# Mutating a nanobody against a FeoA-like protein

The target was the ferrous iron transporter FeoA-like domain-containing protein from unclassified Candidatus Altiarchaeales.

Target sequence: MEISLRELKVGQEGMVTKIVAGGGHGMGHGAAKRLKDMGVRIGKNVRMVASQPIGGPIVIEIDGRRTAIGRGRAAKIYVEV

Starting nanobody, numbered sequentially along the chain: QVQLQESGGGLVQAGGSLRLSCAASGRTSGINGYGWFRQAPGTEREFVAAIFWSRGSTYYADSVKGRFTISIDKAKNTVYLQMNSLKPEDTAVYYCAARVRLSSGRSRWYWGQGTQVTVSS

The predicted pose of the binder on its target:
């Protein structure tokens, strides 16, 4: 089942299947480079580490490293669970 | 451990076709999907295609959509990659991968040894 990264439950893993480019502030070339630098690429395993009910960034794990990503960007990344 | 054996690689002219096979053996319980990745010299391993068993979902890298097809023969525990309309930029070592869901709930890719595909112009 393909879901947005924002919808991944804490402790759940998925494989990145799609990254939607464009469509708003912060999704230009700079945003794409930051995602690549964090290791967010199609085919990578991603685990949800933390997601607060009240909002704020989510914390994910890729290749053994944890990083924070804003919910707006997370909504544009899709994973197969 | 799961064991993966790729076959079907080789040299082919641009525009041609190849079919890669990957037989899975050993500890196959917990496998929920298969994939193909590739790596050209001096680059990182990149995603090509995946198929997930329980839902039948397939995924393709944009660079291969419409040209490559992943499929599975459940009776043989074998995954295939049909590669059509091959281009020189498809030249790489192709790795079969099995996605295994562990008892912890985590998932990991396990890799085969790779098979060379060379596309000449």
């Amino acid at each position: 089942m393909e879901i947005s990264l924002r919808e991944l439950k804490v402790g759940q893993e998925g494989m990145v299947t799609k990254i939607v480019a464009g469509g708003g502030h912060g999704m230009g070339h700079g945003a794409a480079k930051r995602l690549k630098d964090m290791g967010v690429r199609i085919g990578k395993n991603v685990r949800m580490v933390a997601s607060q009910p009240i909002g704020g960034p989510i914390v994910i794990e890729i290749d053994g490293r944890r990083t924070a990503i804003g919910r707006g960007r997370a909504a544009k990344i899709y994973v197969e669970v | 451990q799961v064991q993966l054996q790729e076959s079907g690689g080789g040299l082919v002219q641009a525009g041609g076709s190849l079919r890669l096979s990957c037989a899975a053996s050993g500890r196959t319980s917990g496998i929920n999907g298969y994939g193909w990745f590739r790596q050209a010299p001096g680059t990182e391993r990149e995603f090509v295609a995946a198929i997930f068993w329980s839902r039948g979902s397939t995924y393709y890298a944009d660079s291969v959509k419409g040209r490559f097809t992943i499929s599975i023969d459940k009776a043989k525990n074998t995954v295939y990659l049909q590669m059509n309309s091959l281009k020189p930029e498809d030249t790489a070592v192709y790795y079969c991968a099995a996605r295994v869901r562990l008892s912890s709930g985590r998932s990991r890719w396990y890799w085969g040894q790779g098979t060379q595909v060379t596309v000449s112009s």

All structures and outcomes here were predicted by computation, and none was measured.

## 1. R99->S

The mutation R99->S, in the nanobody's CDR3, sent computed binding sharply down. The arginine had made a hydrogen bond to target N45, and with serine in its place the nanobody could not be positioned reliably on the target. Serine was probably too short to bridge the gap. The starting design remained the parent.

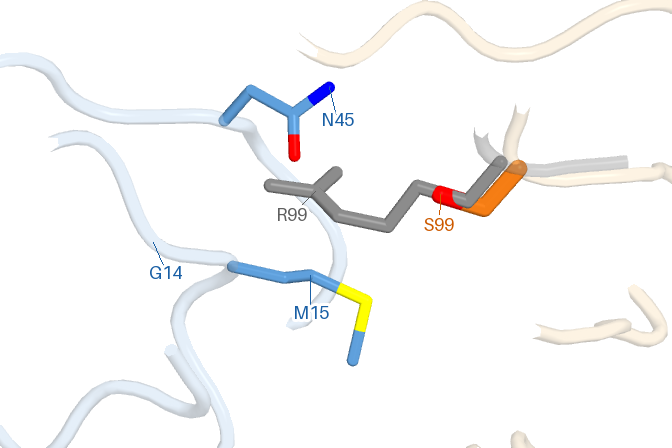
R99->S is shown with the old side chain in gray, the new one in orange and target G14, M15 and N45 in blue. Throughout, dashed lines are the polar contacts of just the one model drawn; the text counts only contacts that most of the models share.

## 2. A50->E

With A50->E in CDR2, computed binding went far down. The alanine had only grazed target M15, and the variant gave no dependable binding arrangement. A longer, charged side chain may have had neither room nor a polar partner beside that methionine.

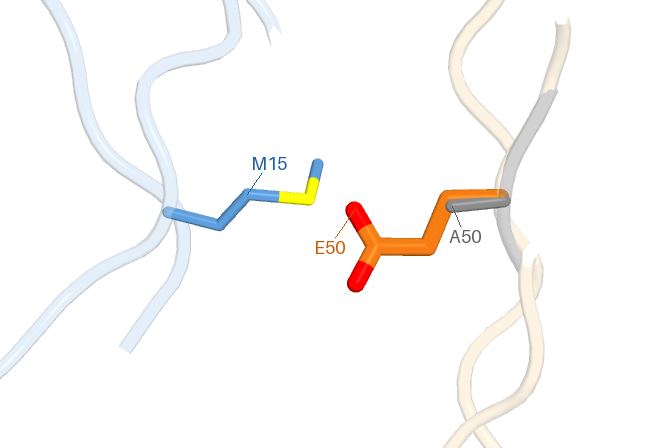
A50->E is shown beside target M15, with the variant superimposed on the parent's pose.

## 3. F52->W

Computed binding went down with F52->W, also in CDR2. The phenylalanine had rested against target M15 and E80, whereas the tryptophan variant's placement was uncertain. The larger indole perhaps did not fit the space that the phenyl ring had occupied.

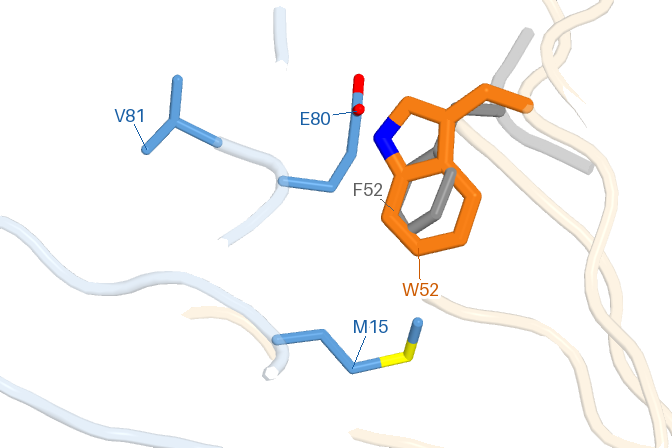
F52->W is shown with target M15, E80 and V81.

## 4. R99->Y

The CDR3 mutation R99->Y brought computed binding up. Tyrosine preserved the hydrogen bond to target N45 and also lay against that residue, while nanobody R106 gained a salt bridge to target E13. A rigid ring with a polar tip plausibly offered a better packing surface than the flexible arginine without sacrificing hydrogen bonding. This variant became the parent.

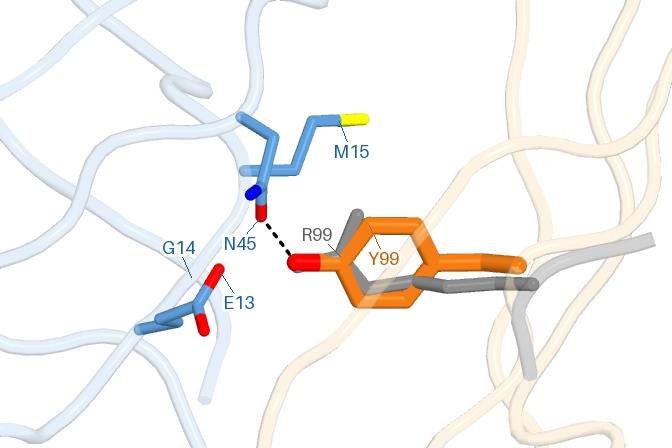
R99->Y is shown with target E13, G14, M15 and N45.

## 5. R55->K

After R55->K in CDR2, computed binding was essentially unchanged. Arginine had leaned on target M1, while lysine found no lasting contact. That touch at the start of the target chain therefore seemed to contribute little. The parent kept R55.

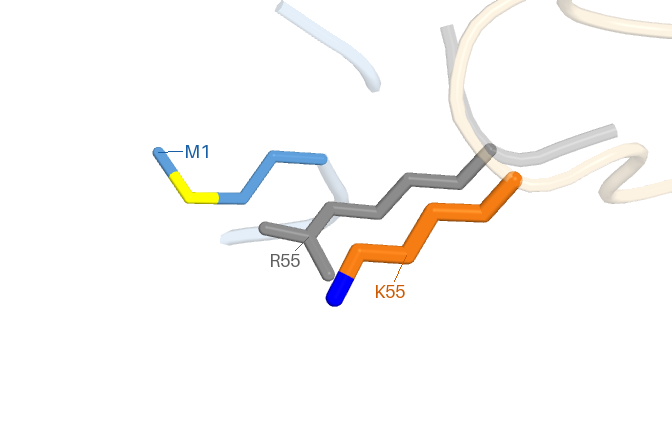
R55->K is shown with target M1.

## 6. S107->L

Computed binding went up with S107->L in CDR3. Serine had lain against target E13 and made backbone hydrogen bonds to E13 and N45. Leucine kept the E13 interactions and lost the bond to N45, but nanobody Y99 gained hydrogen bonds to the backbone of target G14 and M15. The benefit may thus have been partly indirect, with the larger nonpolar side chain helping the loop seat its tyrosine. The new parent carried Y99 and L107.

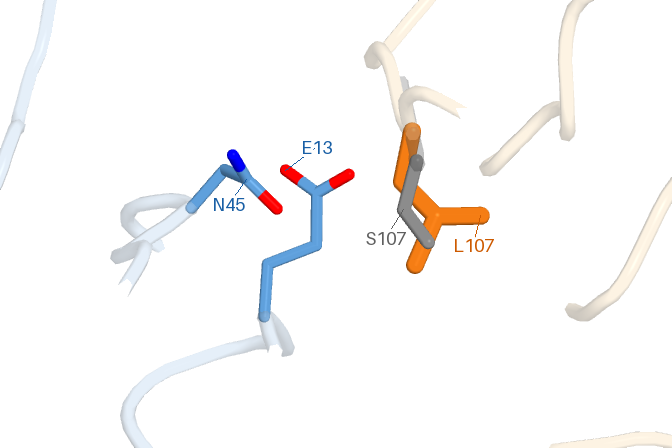
S107->L is shown with target E13 and N45.

## 7. W109->N

W109->N, in CDR3, left computed binding about level. Tryptophan had covered target M15 and hydrogen-bonded to the backbone of G43, whereas asparagine bonded to target N45. Nanobody Y99 lost its packing against target G14 and its bonds to the G14 and M15 backbone. In exchange, nanobody R101 and G105 bonded to the backbone of target E13, and L107 settled against target G14. The gains and losses apparently cancelled, and W109 was retained.

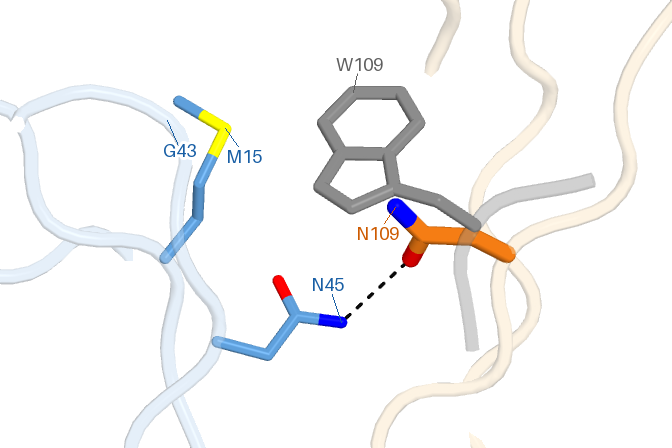
W109->N is shown with target M15, G43 and N45.

## 8. Y99->W

With Y99->W, computed binding went down. Tyrosine had both nestled against and hydrogen-bonded to target G14, M15 and N45, but tryptophan kept only the packing against M15. Nanobody F47 and A50 also lost touch with that methionine, and R106 lost its salt bridge to target E61. New contacts from nanobody Y59 to target E2, and from R101 to target E13 and V81, evidently did not compensate. The bulkier ring, lacking a hydroxyl, seemed a poorer match for this polar stretch of strand.

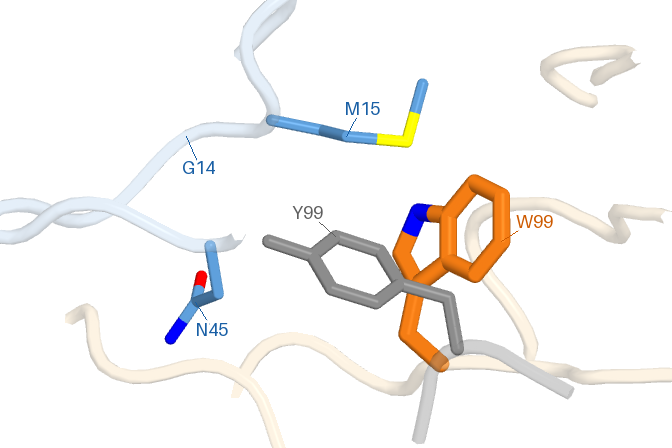
Y99->W is shown with target G14, M15 and N45.

## 9. W53->L

The CDR2 mutation W53->L moved computed binding up. Neither side chain had a persistent contact with the target, so the contacts did not explain the gain. L53 joined Y99 and L107 in the parent.

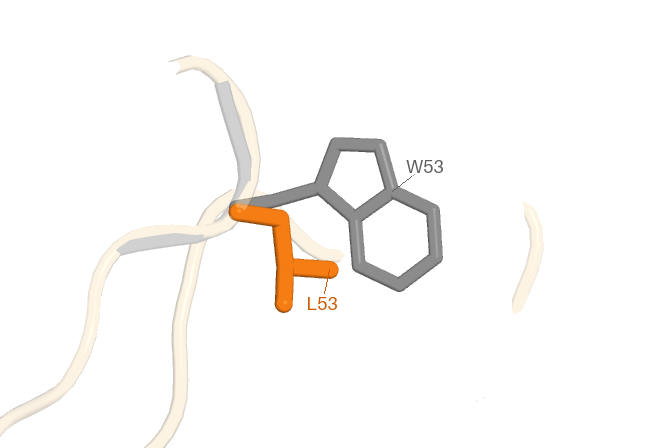
W53->L is shown with no target residue near enough to be drawn.

## 10. Y99->W

When Y99->W was made in the parent carrying L53, computed binding went down again. Tryptophan touched only target M15, giving up the tyrosine's hydrogen bonds. Nanobody G105, R106 and L107 picked up contacts at target E13 and G14, but R106 lost its salt bridge to E13 and W109 its bond to the backbone of target G43. The surrounding shifts differed between the two backgrounds, which pointed to the lost tyrosine interactions as the common cause.

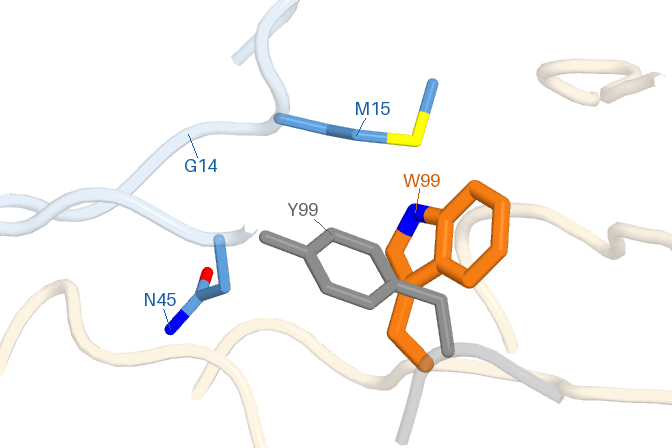
Y99->W is shown beside target G14, M15 and N45.

## 11. L107->D

Computed binding went steeply down after L107->D. Aspartate retained the backbone hydrogen bond and packing with target E13, but set a negative charge beside that glutamate. Nanobody R106 came to rest against E13, and Y99 lost its packing against target G14. Repulsion was the likeliest explanation, since uncharged serine and leucine had both been accommodated here.

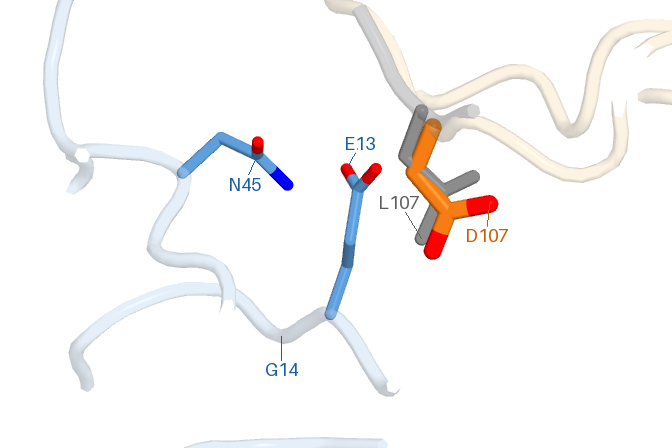
L107->D is shown with target E13, G14 and N45.

## 12. Y59->P

Y59->P, in CDR2, drove computed binding far down. Tyrosine had lain across target T17 and E80 and hydrogen-bonded to E80, while proline reached only T17. Nanobody Y99 also lost its hold on target G14. Besides removing the E80 interaction, proline may have distorted the local backbone, since it restricts rotation and has no amide hydrogen to donate.

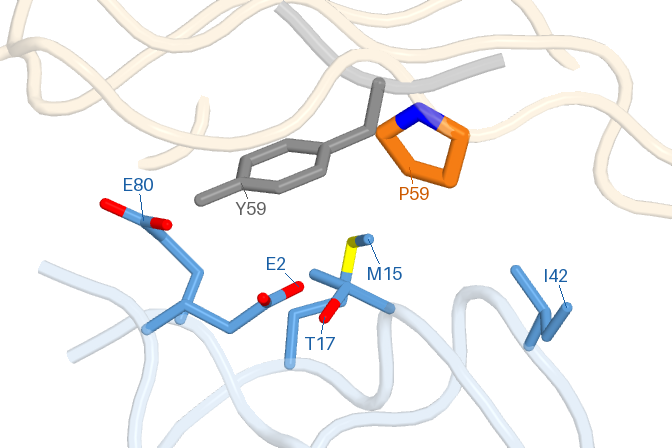
Y59->P is shown with target E2, M15, T17, I42 and E80.

## 13. Y59->R

With Y59->R, computed binding went down by a wide margin. Arginine stayed against target T17 and formed salt bridges with E2 and E80, but the ring's packing against E80 was gone. So was the packing of nanobody A50 against target M15 and of Y99 against target G14. Surface salt bridges often yield little because water competes for the charges. Taken with the proline result, this suggested that the position depended on tyrosine's shape and hydroxyl.

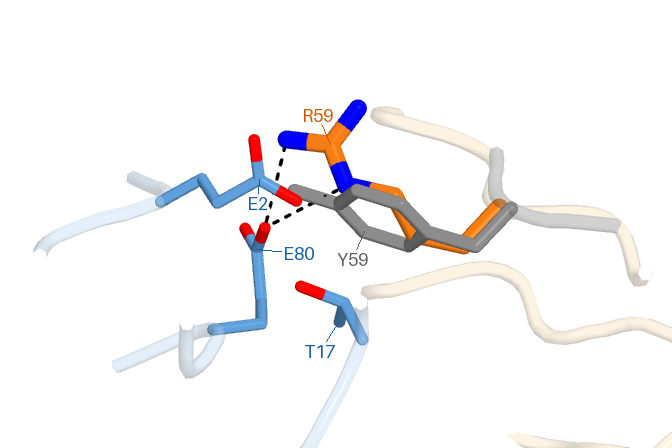
Y59->R is shown with target E2, T17 and E80.

## 14. F52->Y

Computed binding went sharply down with F52->Y. The ring still met target M15 and E80, and the only contact lost was the packing of nanobody Y99 against target G14, which hardly accounted for so large an effect. Since tryptophan had also lowered computed binding, the site perhaps had little tolerance for extra bulk or polarity.

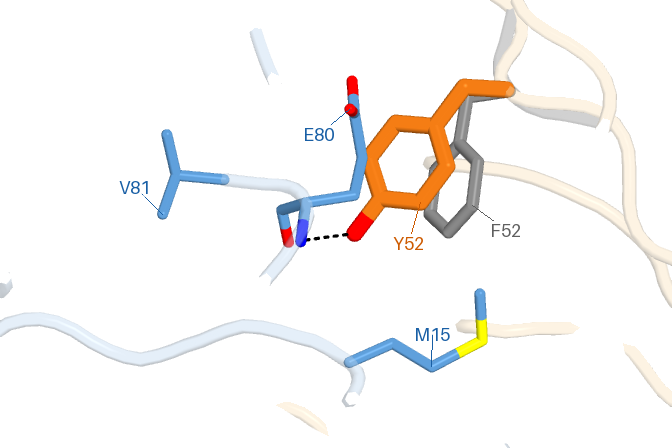
F52->Y is shown with target M15, E80 and V81.

## 15. S104->T

The CDR3 mutation S104->T made no appreciable difference to computed binding. Neither residue engaged the target steadily, so the added methyl group presumably had nothing to improve or disturb. The parent kept S104.

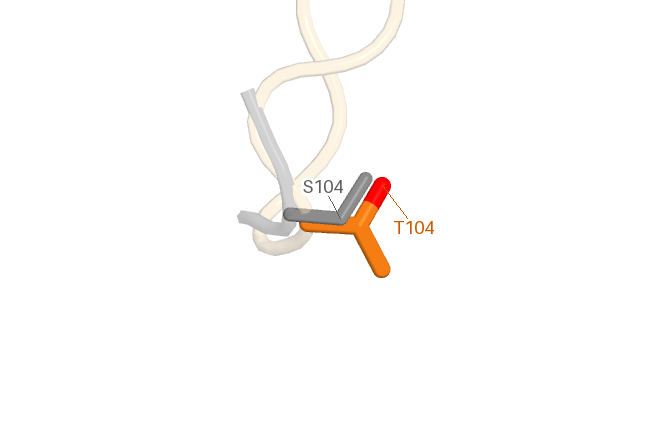
S104->T is shown with no target residue close enough to appear.

## 16. A50->L

A50->L took computed binding a long way down. In this parent the alanine sat against target M15, and with leucine no reliable complex emerged. Nonpolar leucine and charged glutamate had both been very costly, which suggested that the main constraint was space.

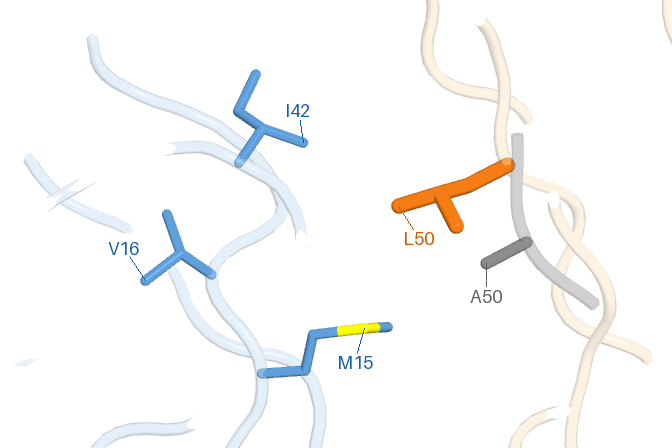
A50->L is shown with target M15, V16 and I42.

## The final design and what the predictions favored

The best design combined W53->L/R99->Y/S107->L. Its computed binding was far above that of the starting nanobody, and its interface was predicted with confidence.

Final sequence: QVQLQESGGGLVQAGGSLRLSCAASGRTSGINGYGWFRQAPGTEREFVAAIFLSRGSTYYADSVKGRFTISIDKAKNTVYLQMNSLKPEDTAVYYCAAYVRLSSGRLRWYWGQGTQVTVSS

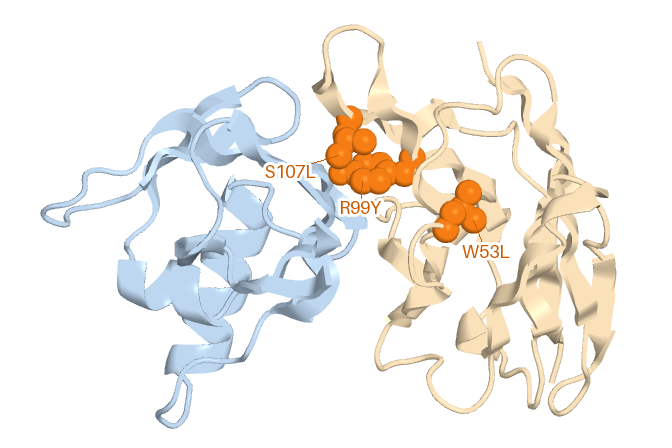
The final complex is shown with the target in pale blue, the nanobody in pale orange and the side chains of W53->L/R99->Y/S107->L as orange spheres.

The predictions favored a close-fitting, largely aromatic surface around target M15, supplied by nanobody F47, A50, F52, Y99 and W109. Position 50 did best small, 52 as phenylalanine, and 99 as tyrosine, which hydrogen-bonded to target N45 and the backbone of G14 and M15. Tyrosine was also preferred at 59, against target T17 and E80, and leucine at 107, beside target E13. Leucine at 53 helped for no visible reason.

Nanobody F37 against target G43, and the salt bridges from E44 to target R41 and from R106 to target E13 and E61, extended the interface, although these positions were never mutated. Positions 55 and 104 tolerated conservative changes, and 109 accepted asparagine with rearranged contacts. The predictions argued against enlarging 50 or 52, placing serine or tryptophan at 99, putting a negative charge at 107, and trading Y59 for proline or arginine, even when the trade brought new salt bridges.